The target is the calponin-homology domain of nuclear anchorage protein 1 from Caenorhabditis elegans. The site is largely helical and brings together residues from both ends of the domain.

Target sequence: KAQKNTFTRWINFHLEEHSSSGRIEDLFEDIRDGVLLCHLIEVLTGEALAVHKGRVSKRVHHIANLTTALTVLRRRGLELINNNAADIADGNPRIVLGLIWQIILHFQ

The binder is an antibody Fv, numbered sequentially along each chain, and it starts as: VH: QITLKESGPTLVKPTQTLTLTCTFSGFSGSFSNIAASWIRQPPGKALEWLASIISKRLIMYNPSLKSRLTVTKDTSKNQVVLTMTNMDPVDTATYYCARNDEFYFDYWGQGTLVTVSS VL: DIQMTQSPSSLSTSVGDRVTITCRASQDIYNFLAWYQQKPGKAPKLLIYDASTLQSGVASRFSGSGSGTDFTFTISSLQPEDVATYFCQQGWYWPMTFGQGTKLEIK

Here is the predicted structure of the unmutated complex.
């Protein structure tokens, strides 16, 4: 049982509180468009985030969503030293796991 | 410098419940942001991961021992507590607490030997 | 559970020698592997994480390589203080599991 499944369960527990969000089924693929990450941040912070939803799934929209998410997280005090939207959009497992770890530690 | 120290009984009788406490000191920031684990080592054998507590809501247990283990975090005392029920002589081991850096253990306590014997 | 098999189980060599220890995972763990040093009566000390990244404060003679299922730990020039048991640990699967250890001694 991969450690990514533990993070997936944590994320989905919180996404249950989001009225219009889907769920993570494959963490490294499903986080790439930034939609579920933005929804997670909305639940954790209570802020509304401007999200480009996936009627047209282009990389520019994925980068926009991920940039929005990272901006809010940094404003909330997370030290996201080696995180950029492009690496997350590429589904880089090490970058994605590191990001989720920091979110879990910060928001409990 | 972060320091971890295990405390608790060193001798336990079979069927009794073991309670061990890990006390953190010398860390910076909030204890609520520290993830911790319990790991044991039977004499002359490999290390065995028991449990990790990432947050009060995210706790992972070794599935082979899950029914016997409980881990809690007491932020007012900077402590993580392991409870293990129905102890047996095969549970004799040195018990360590450790800090998680994601999936690895970057700081360890000195360990406490727990002997389970009549 | 993922079995971690180390080779050799013990090793005796001379100061200044290059030491190589291998670790094999029973399934693909990508690069999620750590190496620890444990001296008698002491807790393990993390040396290397993510297969090849040296932990802060660890001497540069220690190194690691590999990915997937086969991993190698190297001491470039053995020093007297390196006498210890060395363990690998995988961090990709739950439960996290450790190798049985390699006892390193000096002739």
């Amino acid at each position: 049982k991969a450690q990514k499944n533990t993070f997936t369960r944590w994320i989905n527990f919180h996404l249950e509180e989001h009225s219009s969000s889907g769920r993570i089924e494959d963490l490294f693929e499903d986080i790439r468009d930034g939609v579920l990450l933005c929804h997670l941040i909305e639940v954790l912070t209570g802020e509304a985030l401007a999200v480009h939803k996936g009627r047209v799934s282009k990389r520019v929209h994925h980068i926009a969503n991920l940039t929005t998410a990272l901006t809010v997280l940094r404003r909330r005090g997370l030290e996201l030293i080696n995180n950029n939207a492009a690496d997350i959009a590429d589904g880089n497992p090490r970058i994605v796991l590191g990001l989720i770890w920091q979110i879990i530690l910060h928001f409990q | 410098q972060i320091t971890l120290k295990e405390s608790g009984p060193t001798l336990v009788k079979p069927t009794q419940t073991l309670t061990l406490t890990c006390t953190f000191s010398g860390f910076s920031g909030s204890f609520s942001n520290i993830a911790a684990s319990w790991i044991r080592q039977p004499p002359g054998k490999a290390l065995e991961w028991l449990a990790s507590i990432i947050s009060k809501r995210l706790i992972m247990y070794n599935p082979s021992l899950k029914s016997r283990l409980t881990v809690t975090k007491d932020t007012s005392k900077n402590q993580v507590v392991l409870t293990m029920t129905n102890m047996d002589p095969v549970d004799t081991a040195t018990y360590y607490c450790a800090r998680n850096d994601e999936f690895y253990f970057d700081y360890w306590g000195q360990g406490t030997l727990v002997t389970v014997s009549s | 559970d993922i079995q971690m098999t180390q080779s050799p189980s013990s090793l005796s060599t001379s100061v200044g020698d290059r030491v190589t220890i291998t670790c094999r995972a029973s399934q693909d763990i990508y690069n999620f592997l750590a190496w620890y040093q444990q001296k008698p009566g002491k807790a393990p000390k993390l040396l290397i994480y993510d297969a090849s990244t040296l932990q802060s404060g660890v001497a540069s003679r220690f190194s690691g390589s590999g990915s997937g299922t086969d991993f190698t730990f190297t001491i470039s020039s053995l020093q007297p203080e390196d006498v210890a048991t060395y363990f690998c640990q995988q961090g990709w699967y739950w439960p996290m599991t450790f190798g049985q250890g390699t006892k390193l001694e000096i002739k």

Each variant is built on the best design so far, called the template. All structures and binding effects here are computed, and only experiments could confirm them.

Problem: How is changing heavy-chain Ser55 to Tyr expected to affect binding relative to the template?

Solution: Binding is likely much impaired. Serine sits against target Gln108, whereas the tyrosine variant has no reliable modelled pose. There may be too little room for a ring, and Ser55 stays.

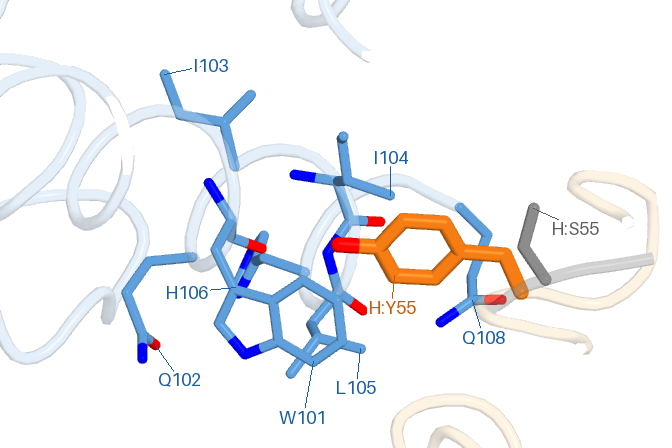
Heavy-chain Ser55 to Tyr is overlaid on the template's pose, with the old side chain gray, the new one orange and target residues, including Ile104 and Gln108, blue. Here and below, any dashes link polar atoms that lie close in one sampled model; the text follows the consensus of the predictions, so the two can differ.

Problem: True or false: changing heavy-chain Leu58 to Ile, Glu102 to Asp and Phe103 to Gly together would impair predicted recognition?

Solution: True, and severely, so the template stands. There, Leu58 touches target Thr6, Trp10 and Ile104, Glu102 pairs with target Arg94, and Phe103 rests on target Gln3, Phe7 and Leu97. The variant cannot be placed with confidence. Losing the ring is a plausible cause, but the changes are not separated.

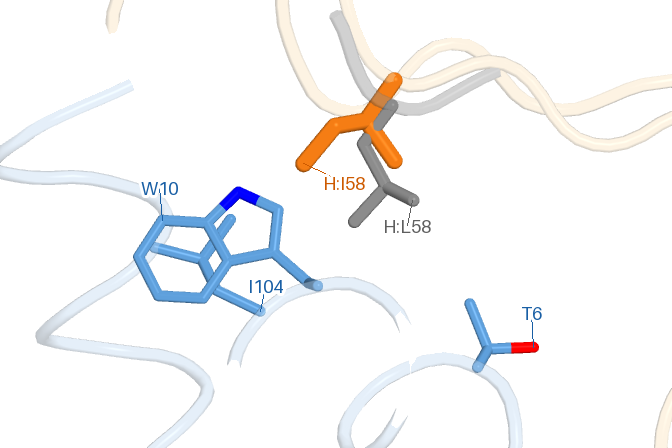
Heavy-chain Leu58 to Ile is overlaid on the template's pose beside target Thr6, Trp10 and Ile104.

Problem: Is predicted binding lower or higher after changing heavy-chain Glu102 to Gln?

Solution: Lower. Glutamine still lies against target Trp101, but the salt bridge to target Arg94 becomes a hydrogen bond. Since the two side chains are similar in shape, the missing charge probably matters. Glutamate stays.

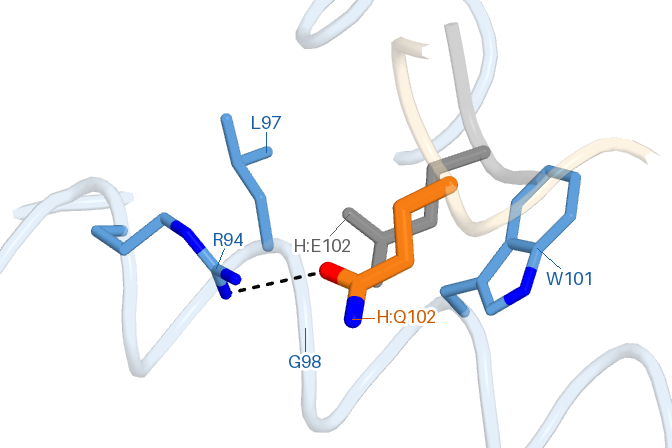
Heavy-chain Glu102 to Gln is shown with target Arg94 and Trp101.

Problem: Does changing heavy-chain Phe103 to Leu give a stronger or a weaker predicted binder than the template?

Solution: A far weaker one. Phenylalanine fits against target Gln3, Phe7 and Leu97, and with leucine no dependable pose emerges. Hydrophobicity alone seems insufficient for this patch, which may need the ring's broad, flat face. Phenylalanine remains.

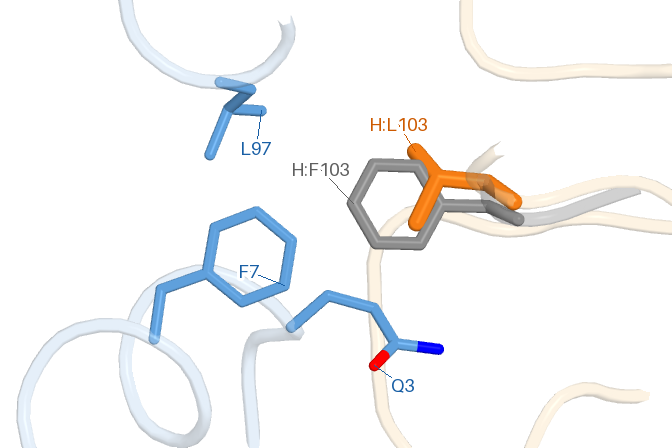
Heavy-chain Phe103 to Leu is overlaid on the template's pose near target Gln3, Phe7 and Leu97.

Problem: Is changing heavy-chain Asn33 to Arg expected to improve binding, or to be a liability?

Solution: It improves predicted binding. Asparagine's hydrogen bond to the backbone of target Leu105 gives way to arginine lying against target His106, perhaps thanks to its longer reach. Further off, light-chain Gly91 and Trp94 gain hydrogen bonds to target Gln3 and Thr6, respectively. This variant becomes the template.

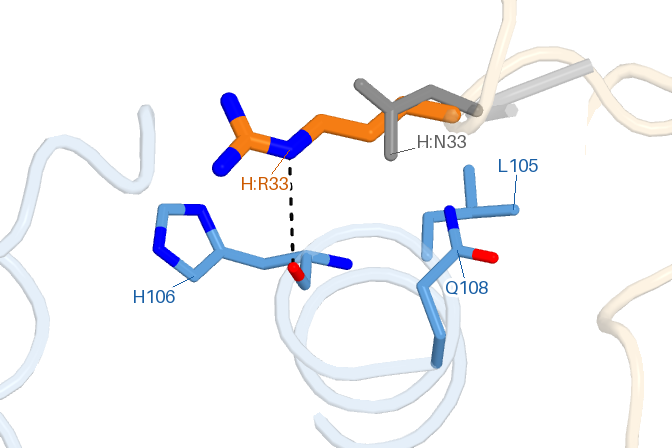
Heavy-chain Asn33 to Arg appears beside target Leu105, His106 and Gln108.

Problem: Taken together, do heavy-chain Arg33 to Asn, heavy-chain Glu102 to Ser and light-chain Trp94 to Phe help or harm predicted binding?

Solution: They harm it greatly and are dropped. In the template, Arg33 meets target His106, Glu102 meets target Trp101, and Trp94 hydrogen-bonds to target Lys1, Gln3 and Thr6. The variant, whose pose is uncertain, undoes the previous gain and removes both an acid and an indole nitrogen, so blame cannot be assigned to one change.

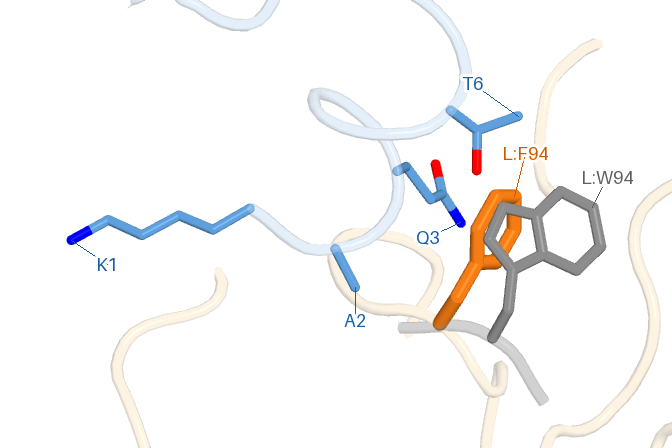
Light-chain Trp94 to Phe is shown with target Lys1, Gln3 and Thr6.

Problem: What should we expect for binding when heavy-chain Ile54 changes to Tyr?

Solution: It is likely far poorer than the template's. Isoleucine leans on target Trp101, and the tyrosine variant finds no convincing pose. A long ring with a polar tip may crowd this hydrophobic contact, and isoleucine is kept.

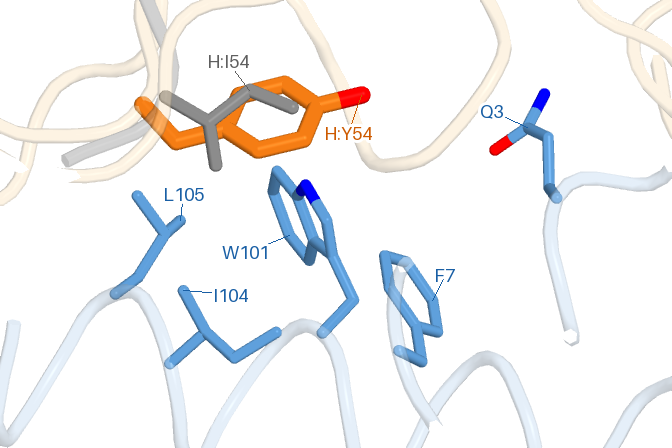
Heavy-chain Ile54 to Tyr appears among target Phe7, Trp101, Ile104 and Leu105.

Problem: Changing heavy-chain Ala35 to Val would impair modelled recognition. Is that true?

Solution: Yes, by a wide margin. Alanine's methyl group already reaches target Trp101, and the valine variant lacks a trustworthy pose. The fit is probably too close for a branched side chain, so alanine stays.

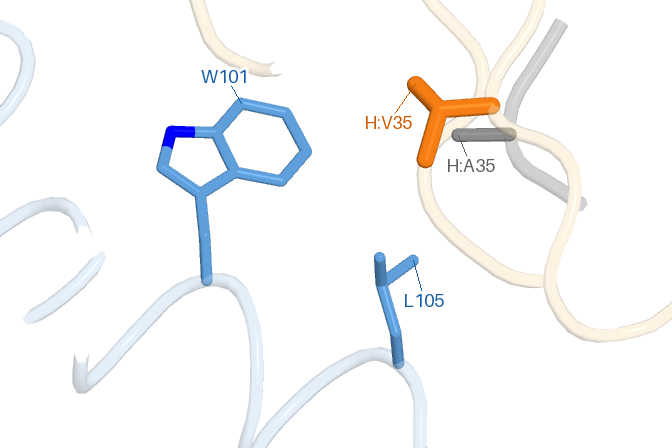
Heavy-chain Ala35 to Val is drawn with target Trp101 and Leu105.

Problem: Does computed binding fall or rise on changing light-chain Trp92 to Ala?

Solution: It falls sharply. Tryptophan covers target Ala2 and Phe28 while its backbone bonds to that of target Gln3. Alanine could in principle keep that bond, yet yields no reliable pose, suggesting that side-chain packing matters here. The template is unchanged.

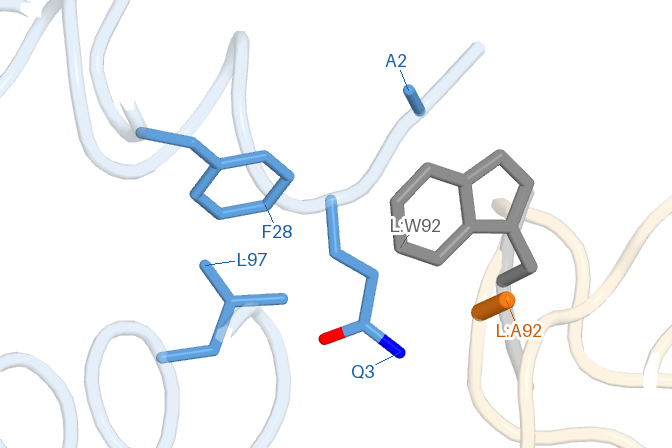
Light-chain Trp92 to Ala is shown with target Ala2, Gln3, Phe28 and Leu97.

Problem: Which better describes the light-chain Trp94 to Asp variant, a stronger predicted binder or a weaker one?

Solution: Neither; it is expected to bind about equally. Aspartate gives up the contacts with target Gln3 and Thr6 but preserves the backbone hydrogen bond to target Lys1. The main chain may do the useful work here. With no clear gain, Trp94 remains.

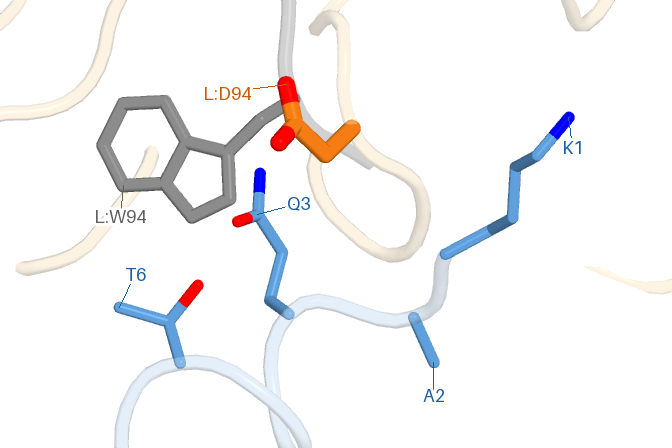
Light-chain Trp94 to Asp appears beside target Lys1, Gln3 and Thr6.

Problem: Is light-chain Met96 to Phe an improvement or a liability for predicted binding?

Solution: A liability. Methionine only grazes target Gln3, while phenylalanine presses against it. The heavy chain gains contacts too, although light-chain Trp92 loses target Ala2. These contacts do not readily explain the decline, and methionine stays.

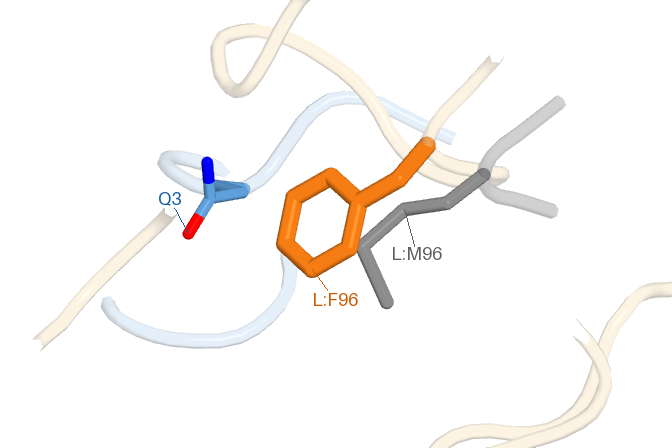
Light-chain Met96 to Phe is drawn with target Gln3.

Problem: Plainly, does combining light-chain Asp50 to Gly, Gly91 to Tyr and Tyr93 to Arg help or harm expected binding?

Solution: It harms it badly, and the template stands. There, Asp50 forms a salt bridge with target Arg94, Gly91 bonds through its backbone to target Gln3, and Tyr93 lies on target Lys1 and Ala2. The variant has no secure pose. Lost charge pairing, crowding and lost packing could each contribute.

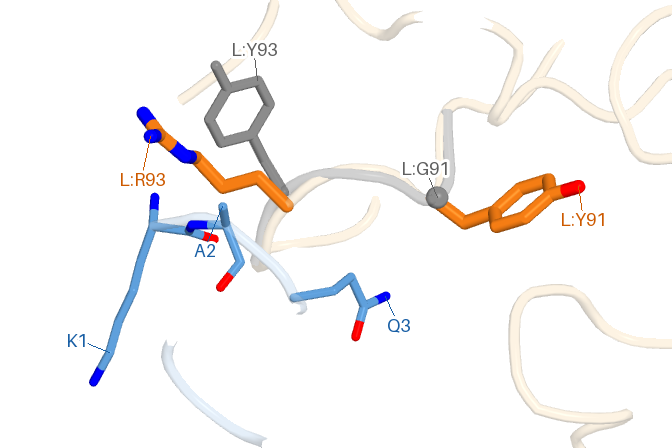
Light-chain Tyr93 to Arg and Gly91 to Tyr are overlaid on the template's pose near target Lys1, Ala2 and Gln3.

Problem: How should binding compare with the template's after changing heavy-chain Leu58 to Trp?

Solution: It is likely impaired. In this template leucine touches target Ile104, while tryptophan also reaches target Thr6, Phe7 and Trp10. Broader contact does not account for a loss, though the bulky ring might fit with strain. Leucine is retained.

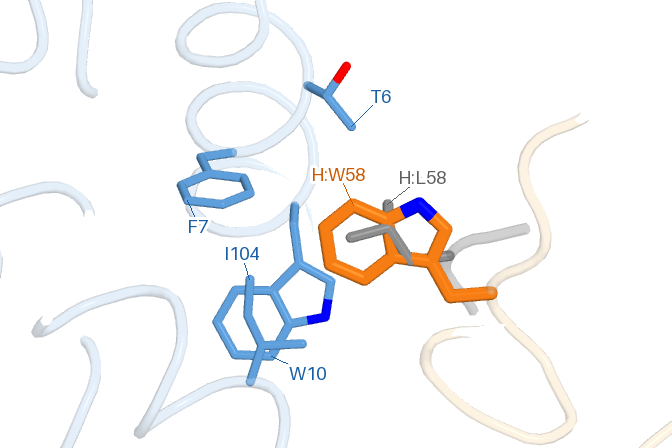
Heavy-chain Leu58 to Trp appears among target Thr6, Phe7, Trp10 and Ile104.

Problem: True or false: changing light-chain Trp92 to Tyr would impair predicted recognition?

Solution: False; it is predicted to improve greatly. Tyrosine keeps the contact with target Ala2 and the backbone bond to target Gln3, and in this model meets target Leu97 in place of Phe28. Heavy-chain Glu102 gains a hydrogen bond to target Gln102, and heavy-chain Phe103 reaches target Arg94 and Gly98, though heavy-chain Ile54 and Asn100 ease off target Trp101. A smaller ring may seat the interface better while supplying packing that alanine cannot. This is the new template.

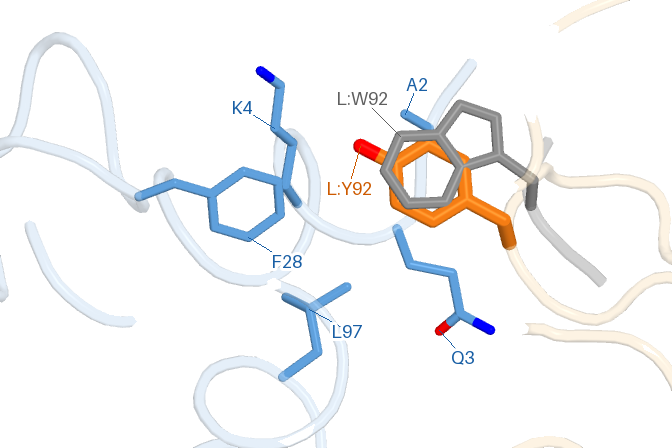
Light-chain Trp92 to Tyr is shown with target Ala2, Gln3, Phe28 and Leu97.

Problem: Is modelled binding lower or higher with heavy-chain Ser55 changed to Thr?

Solution: Neither; it is essentially the same. Both residues rest against target Gln108. The position seems to accept an extra methyl group, though not a tyrosine ring. The template keeps serine.

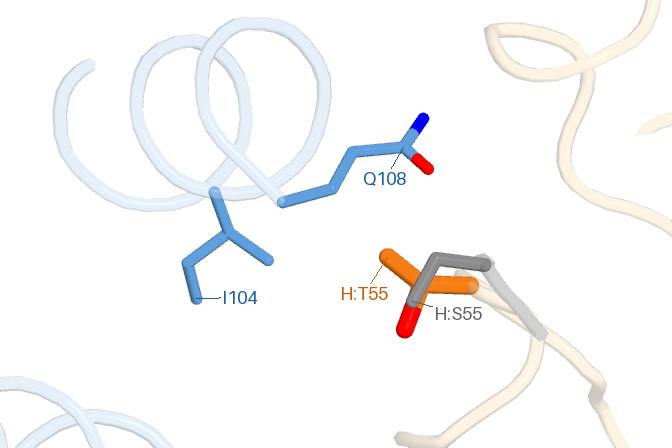
Heavy-chain Ser55 to Thr is drawn with target Ile104 and Gln108.

Problem: Do heavy-chain Ser32 to Ala, Ser55 to Thr and Asn100 to His together make a stronger or a weaker predicted binder?

Solution: A stronger one. Ser32 hardly reaches target Gln108, whereas Ala32 makes a backbone hydrogen bond to it, and Thr55 maintains its contact there. His100 lies against target Trp101, which Asn100 only brushes, and heavy-chain Ile54 regains that ring, although heavy-chain Glu102 and Phe103 lose some contacts. Thr55 is neutral alone, so the gain presumably comes from the other changes or from the combination. All three enter the template.

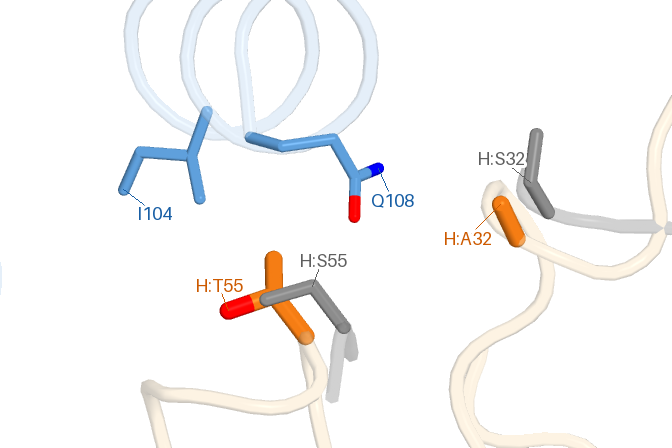
Heavy-chain Ser55 to Thr and Ser32 to Ala appear beside target Ile104 and Gln108.

Problem: Does light-chain Asp50 to Trp improve expected binding, or is it a liability?

Solution: It is a liability. Tryptophan still touches target Arg94 but cannot form aspartate's salt bridge, and heavy-chain Glu102 loses its own bridge to that arginine. Charge pairing again seems more valuable here than contact alone, so aspartate stays.

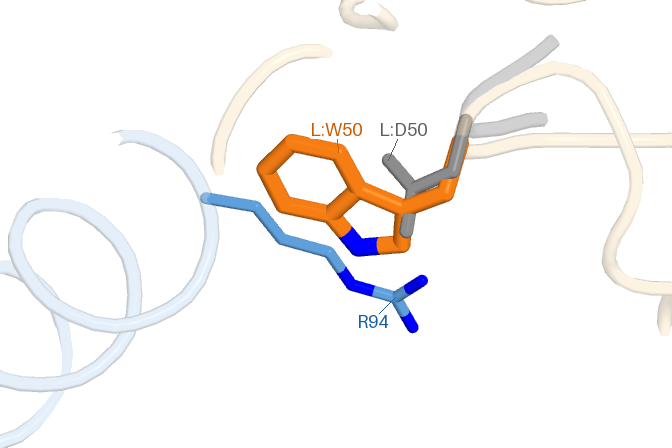
Light-chain Asp50 to Trp is shown with target Arg94.

Problem: Does changing heavy-chain Arg33 to Lys help or harm predicted binding?

Solution: Neither, really. Arginine lies along target Leu105 and His106 and bonds to the latter's backbone, while lysine merely skims them and target Gln108. Those particular contacts thus seem dispensable, and shared length or positive charge may be the advantage over asparagine. Arginine is kept.

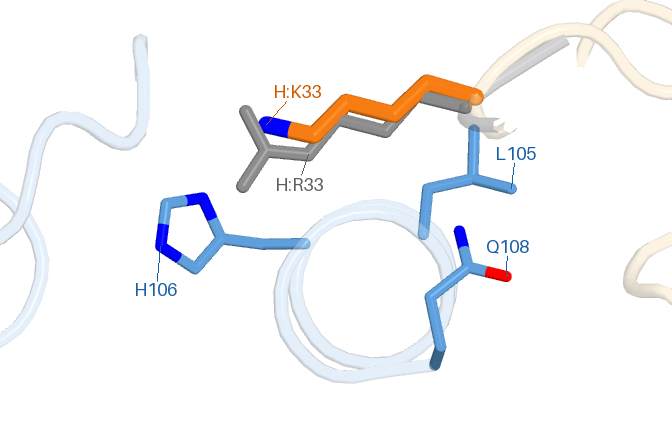
Heavy-chain Arg33 to Lys is drawn with target Leu105, His106 and Gln108.

The best design overall carries heavy-chain Ser32 to Ala, Asn33 to Arg, Ser55 to Thr and Asn100 to His, plus light-chain Trp92 to Tyr. Its interface is modelled with confidence, and it is predicted to bind far better than the start.

Final sequence: VH: QITLKESGPTLVKPTQTLTLTCTFSGFSGSFARIAASWIRQPPGKALEWLASIITKRLIMYNPSLKSRLTVTKDTSKNQVVLTMTNMDPVDTATYYCARHDEFYFDYWGQGTLVTVSS VL: DIQMTQSPSSLSTSVGDRVTITCRASQDIYNFLAWYQQKPGKAPKLLIYDASTLQSGVASRFSGSGSGTDFTFTISSLQPEDVATYFCQQGYYWPMTFGQGTKLEIK

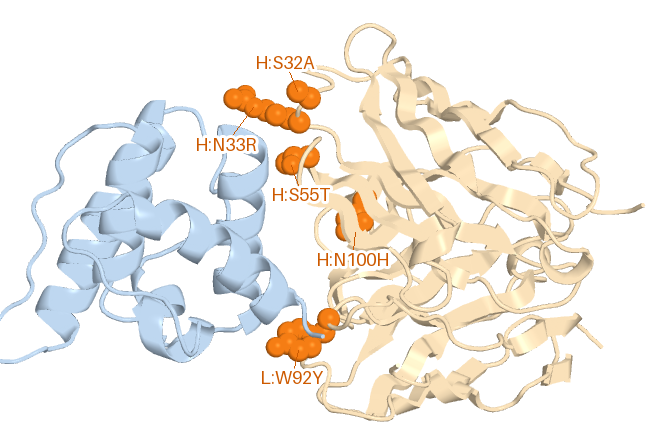
The whole final complex shows the target in pale blue and the binder in pale orange, with side chains that differ from the start as orange spheres.

What, then, does this target want from a binder? The predictions favor aromatic rings over the patch formed by target Ala2, Gln3, Phe7, Phe28 and Leu97, specifically heavy-chain Phe103 and light-chain Tyr92. They favor acids at heavy-chain 102 and light-chain 50, facing target Arg94. Around target Trp101 they prefer compact heavy-chain Ala35 and Ile54, while heavy-chain His100, like Ala32, is supported only as part of a combination. Heavy-chain 33 does best with a long, basic side chain and heavy-chain 55 with a small one, whereas light-chain 94 appears to contribute mainly its backbone.

The predictions argue against removing those rings or acids, and against adding much bulk at heavy-chain 54, 55 and 58 or light-chain 96. At heavy-chain 35 even valine seems too large. A side chain that touches more of this target is not necessarily expected to bind it better.